Editing an antibody Fv against the thioesterase YigI

The target is YigI, a medium/long-chain acyl-CoA thioesterase from Bacillales. Its site combines a helical stretch rich in charged and polar side chains with neighbouring strands and loops. All structures and binding outcomes here are computed predictions, and none comes from an assay.

Target sequence: MNDTKVQYLENVRQDFETSPFWTFAGLQTQKLEEGSVELYLPYRKEYDNVRGTIHGGIYMSVLDTTMGMLCRSLGSDDVMTIQMATQFLKPVKEEAVYSRASVINRSRSTALVEAKLFNEKDEMVAHCTATFKLK

Starting Fv: VH: EVQLVQSGAEVKKPGSSVKVSCKASGGTFSKYAYSWVRQAPGQGLEWMGAIIPRVGYTNYAQKFQGRVTITADESTSTAYMELSSLRSEDTAVYYCARGRASTYAILYWGQGTLVTVSS VL: NFMLTQPHSVSESPGKTVTISCTRSSGSIVSYYVQWYQQRPGSAPTTVIYENSKRPSGVPDRFSGSIDSSSNSASLTISGLKTEDEADYYCQSLDNEGNYAVFGGGTKLTVL

In silico complex, binder last:
Amino acid sequence: MNDTKVQYLENVRQDFETSPFWTFAGLQTQKLEEGSVELYLPYRKEYDNVRGTIHGGIYMSVLDTTMGMLCRSLGSDDVMTIQMATQFLKPVKEEAVYSRASVINRSRSTALVEAKLFNEKDEMVAHCTATFKLK
Amino acid sequence: EVQLVQSGAEVKKPGSSVKVSCKASGGTFSKYAYSWVRQAPGQGLEWMGAIIPRVGYTNYAQKFQGRVTITADESTSTAYMELSSLRSEDTAVYYCARGRASTYAILYWGQGTLVTVSS
Amino acid sequence: NFMLTQPHSVSESPGKTVTISCTRSSGSIVSYYVQWYQQRPGSAPTTVIYENSKRPSGVPDRFSGSIDSSSNSASLTISGLKTEDEADYYCQSLDNEGNYAVFGGGTKLTVL
């Protein structure tokens, strides 16, 4: 990866990591490469729903952020979520989650992407497909 | 090139306050975490707290809660740490440090500011 | 009461390899990144490892970092020891909630 691409990805990382939602949520970047993003979310009690498992909104927040960062990694200056479809497969209780996102299909102005969320045992706990607008 | 330049050494009396400055260069000032770390003579490193200027988020170690105030001025690219109600055990070198916002991983260190608290 | 425990001192001969440990007292070592800082006498610290295993520009590849979940610890390994490596070394991570940075107690490396 040449110096221009390395610097671009570093700028993307700084943009996301200093954003208000990122600092509120407590996300961490595990991997950021062109077309490949992994995020990590350490457990906080504030993520719990009324049943004492991680709230489905937290799942979707991690998945959306991971896919947004992925789309930015492709070179777009700005990206916007158009639609998400999430399957919630397993509850998560009192443990961290991590996510991976990848591109399914790309046109000049949109991307079809997917993201998967895993528990600490590497079991998939959610799957998401989404369409992003690329600007 | 990244540089963190701190204000000079200070001698203070017990019960007073000290405010140390840290002028940063290189990169976009607001898009980093600025930590303050102190080191008493012959002792290890102790994290005091940090600020993320872009969002104004501050976080203080429990030991210093109520005595430390960390601020930043984007127009001058300067972070500040103020410690009040000084005691003799606050004699230390105070470092500013810049790094990753989410992990507090420090990549750049200031030169340090000696604060001596004596009567 | 969360702690990062390091040996107080280690020593080794020039050209040999030393490993400095950093053991987490509660929570999992894999939950939060570990950094390593070098501090020579009379100087500000410098970063030798960040995010478990990454080296800043200018840090030689004989410095390496690793994580071991079975012992709940991180390690700094310095191969090909040079007399200039004689310094104090501190590990750093976050507390169990991810809110505060915490340093280990430090390890004095002597190169004999």

Binder residues carry H: or L: for the heavy or light chain, and target residues have no prefix. Numbering runs sequentially along each chain. At the start, the heavy chain lies along the target from E10 to P20, while the light chain reaches R13, T29 and P42.

The first step is H:R54->M in CDR-H2. The arginine hydrogen bonds to T18 and the backbone of D15, and rests against T18 and S19. Predicted affinity is much lower. The variant cannot be placed reliably, so its contacts are unknown, but methionine keeps a long chain without the hydrogen bond donors, which may explain the loss.

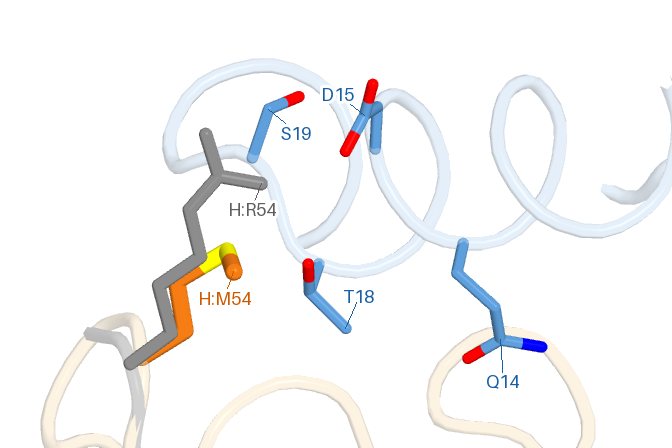
H:R54->M laid onto the earlier pose, with the old side chain gray, the new one orange and target residues Q14, D15, T18 and S19 blue. The close-ups each come from a single predicted structure, whose polar contacts are dashed; a bond that most other predictions lack is treated as absent in the text.

The next step, H:R54->T, replaces the same partner of D15 and T18 with a short polar residue. Predicted affinity decreases sharply from the start. No dependable pose emerges. Threonine can hydrogen bond, but probably lacks the reach.

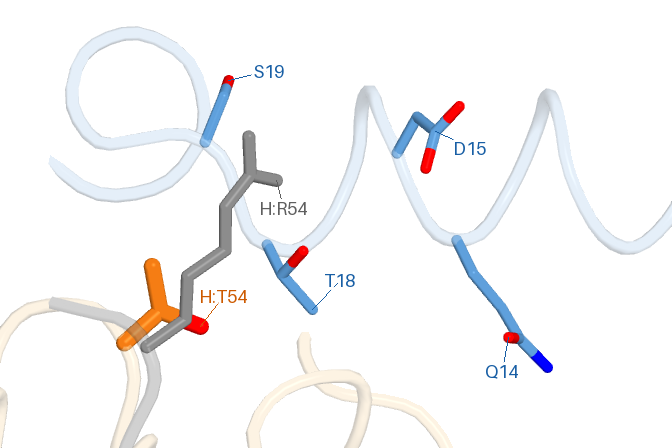
H:R54->T beside Q14, D15, T18 and S19.

In CDR-H3, H:S102->K changes a serine that only grazes E17, W22 and L27. The result is a far lower predicted affinity. The binding geometry is uncertain, though a long, charged lysine may simply not fit where serine sits.

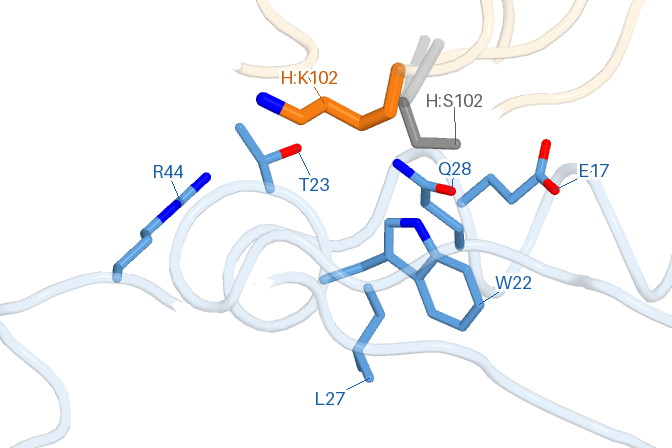
H:S102->K among E17, W22, T23, L27, Q28 and R44.

In the same loop, H:R100->H replaces an arginine that forms a salt bridge with E10 and lies against R13 despite their like charges. Predicted affinity is lower. The new contacts cannot be read with confidence, but histidine, shorter and mostly neutral, is presumably a poorer partner for E10.

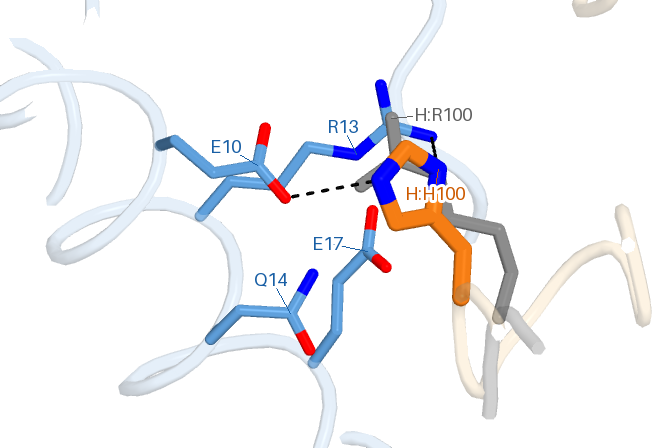
H:R100->H with E10, R13, Q14 and E17.

The edit L:Y32->W enlarges a CDR-L1 ring that rests on P42. Predicted affinity decreases greatly, and the model settles on no clear arrangement. The indole may be too bulky here, although there are no contacts to confirm this.

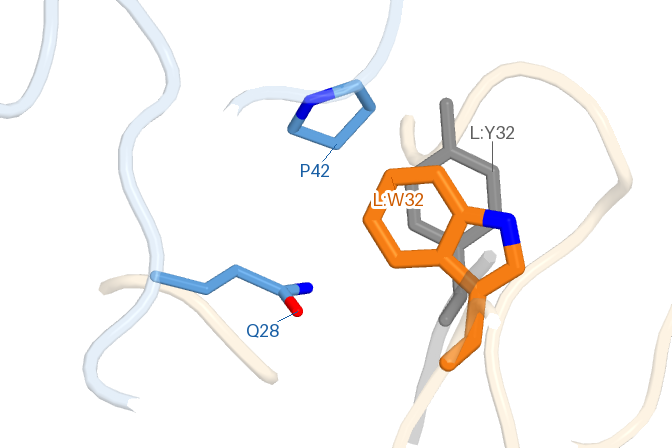
L:Y32->W near Q28 and P42.

In CDR-L2, L:K54->L removes a positive charge close to R13. Predicted affinity is essentially unchanged, and the lysine stays. Leucine makes no lasting contact with the target, so the apparent repulsion probably costs little.

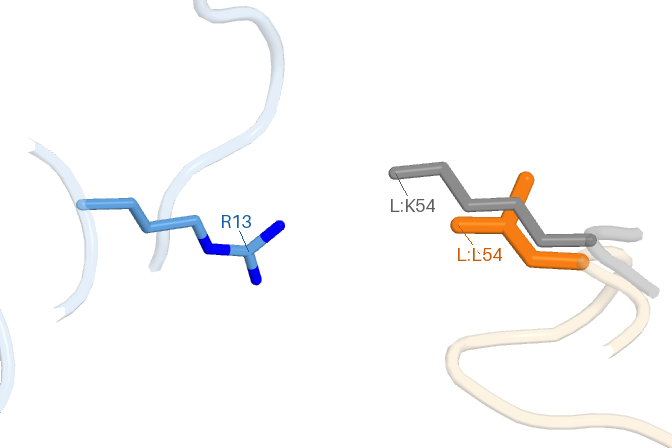
L:K54->L and target R13.

With H:R100->S, a small hydroxyl side chain takes the place of the arginine that meets E10 and R13. This gives a much lower predicted affinity and no trustworthy pose. Serine presumably supplies neither the charge nor the length needed for E10.

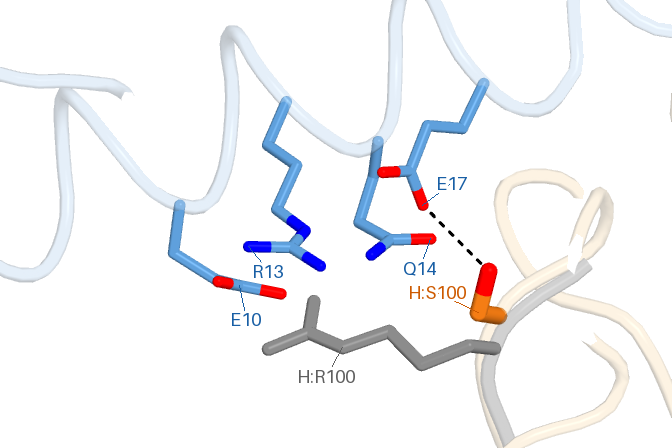
H:R100->S with E10, R13, Q14 and E17.

The edit H:R100->G removes that side chain from E10 and R13 altogether. Predicted affinity decreases steeply. The complex is again poorly defined, and extra loop flexibility may add to the loss of the salt bridge.

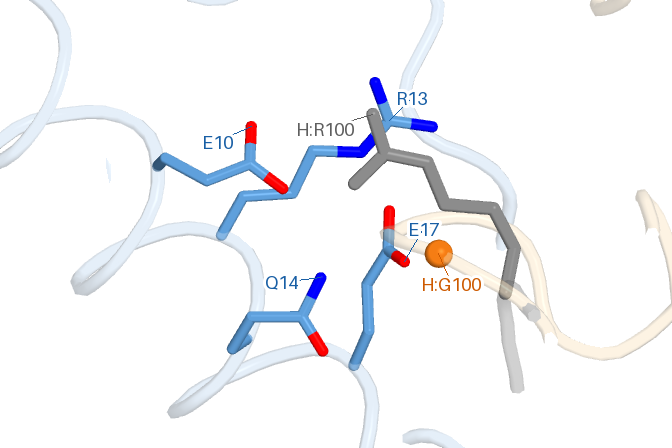
H:R100->G laid onto the earlier pose, with E10, R13, Q14 and E17.

Still on the starting design, H:R54->Y puts an aromatic ring where arginine touches D15, T18 and S19. Predicted affinity is far lower. Without a reliable pose, the likeliest reading is that this interface depends on arginine's hydrogen bonds and tyrosine cannot reproduce them.

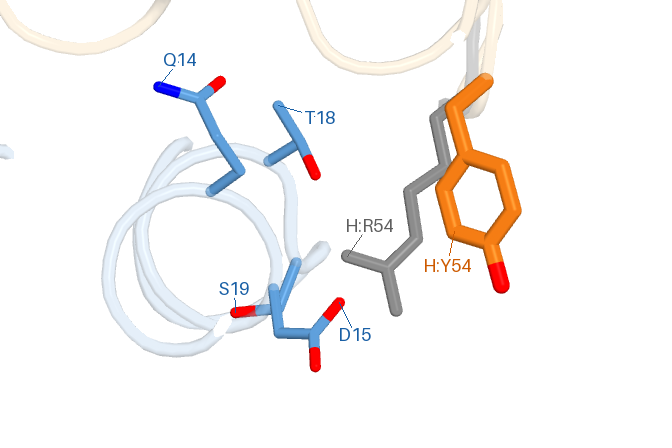
H:R54->Y laid onto the earlier pose, with Q14, D15, T18 and S19.

In CDR-L1, L:S31->R changes a serine in faint contact with Q28, Y40 and P42. Predicted affinity increases greatly, making this the best design so far. The arginine hydrogen bonds to Q30, with one bond involving backbone, and lies against Y40 and Y98. Nearby, L:Y32 shifts from P42 to Y40, while H:A101 and H:S102 settle against E17. A long side chain with a flat, hydrogen-bonding tip suits a patch of amide and aromatic groups, and probably anchors the light chain on the strands.

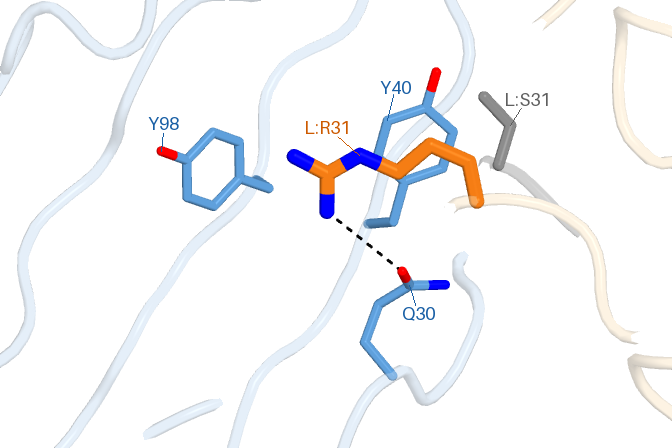
L:S31->R with Q30, Y40 and Y98, the old binder laid onto the new pose.

On that design, L:S28->R alters a serine in the same loop that has no stable target contact. Predicted affinity is higher, and the edit is carried forward. The arginine forms a salt bridge with E120, apparently beyond serine's reach. Elsewhere, H:S102 trades a hydrogen bond to E17 for one to W22 and a backbone bond with Q28, and L:E97 gains a backbone bond with R44. These shifts may contribute too.

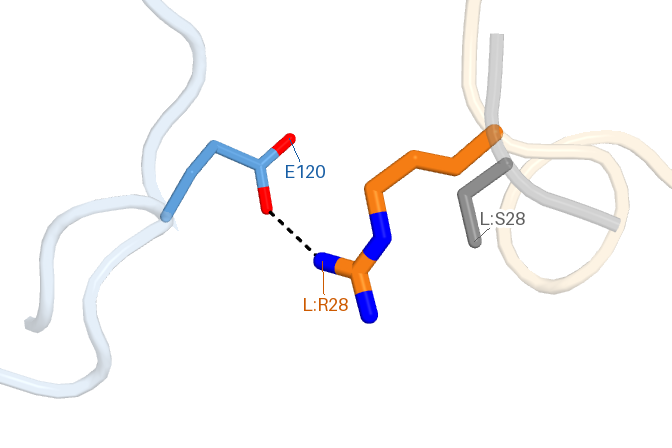
L:S28->R and target E120.

In CDR-L3, L:N96->D puts a negative charge on a residue that just brushes P42. Predicted affinity decreases relative to the best design so far, so asparagine stays. Aspartate touches P42 just as lightly, but H:S102 reverts from W22 and Q28 to its E17 bond, and L:Y33 loses its bond to the T29 backbone, while L:Y32 gains contact with Q28. The local contact does not explain the result, which may reflect a wider shift in fit.

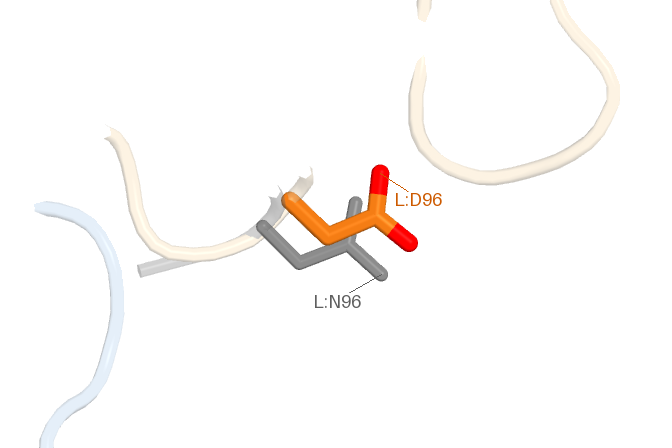
L:N96->D, with no target residue close enough to draw.

The next step repeats H:R54->Y, now with L:R31 and L:R28 in place. The heavy-chain arginine still bonds to T18 and the D15 backbone. Predicted affinity stays about the same, and the edit is not kept. Tyrosine only skims T18, and the contacts of H:Y32 with Q14 and H:I52 with T18 disappear. The stronger predicted hold of the light chain plausibly makes these less necessary. The cost of an edit can thus depend on the rest of the interface.

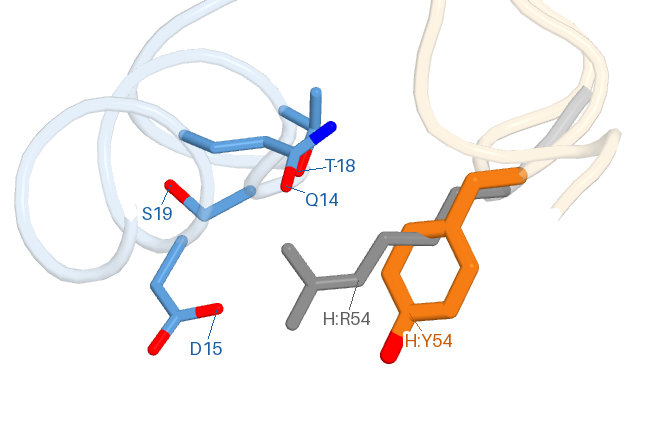
H:R54->Y beside Q14, D15, T18 and S19.

Back in CDR-L3, L:N99->R replaces an asparagine that hydrogen bonds to R44. Predicted affinity increases, and this becomes the best design so far. The arginine lies along R44 and forms a salt bridge with E46, while L:G98 gains a backbone hydrogen bond with R44. These gains seem to outweigh the closeness of two positive charges.

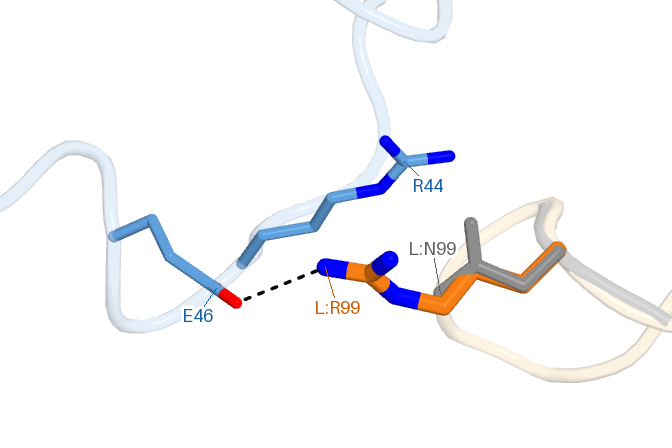
L:N99->R with R44 and E46.

The edit H:R100->K exchanges the arginine at E10 and R13 for another long, basic residue. There is little change in predicted affinity, and arginine is retained. Lysine keeps the E10 salt bridge and stays near R13 without packing against it. This suggests that charge and reach matter most, although the other replacements here were tried only on the starting design, which may be less forgiving.

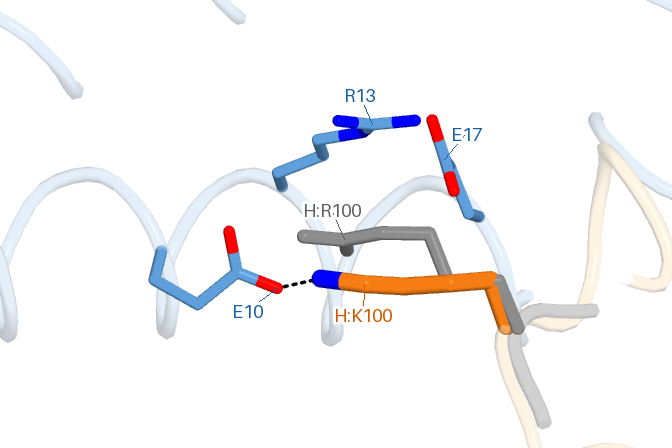
H:R100->K with E10, R13 and E17.

The best design overall carries L:S31->R, L:S28->R and L:N99->R. Its predicted affinity is far higher than that of the start, and its interface is modelled with confidence.

Final Fv: VH: EVQLVQSGAEVKKPGSSVKVSCKASGGTFSKYAYSWVRQAPGQGLEWMGAIIPRVGYTNYAQKFQGRVTITADESTSTAYMELSSLRSEDTAVYYCARGRASTYAILYWGQGTLVTVSS VL: NFMLTQPHSVSESPGKTVTISCTRSSGRIVRYYVQWYQQRPGSAPTTVIYENSKRPSGVPDRFSGSIDSSSNSASLTISGLKTEDEADYYCQSLDNEGRYAVFGGGTKLTVL

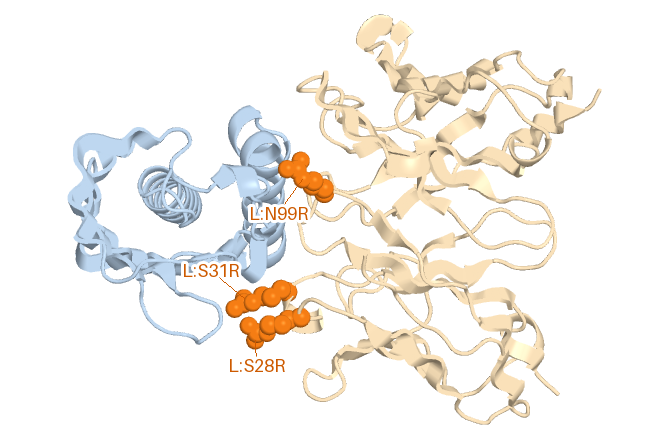
The final complex, with the target pale blue, the binder pale orange and side chains that differ from the start as orange spheres.

Against this target, the predictions favor long, positive side chains that reach acidic and polar groups across the site. On the light chain, arginine at L:31 brings the largest gain, meeting Q30, Y40, Y98 and, in the final model, E38. Arginines at L:28 and L:99 pair with E120 and E46. On the heavy chain, they favor arginine or lysine at H:100 for E10, and arginine at H:54 for D15 and T18, though tyrosine is tolerated there once L:R31 and L:R28 are present.

Positive charge is not favored everywhere: H:102, close to E17, W22 and Q28, does much better as a small serine than as lysine. The predictions also argue against tryptophan in place of L:Y32, aspartate at L:96, and short or neutral side chains at H:100.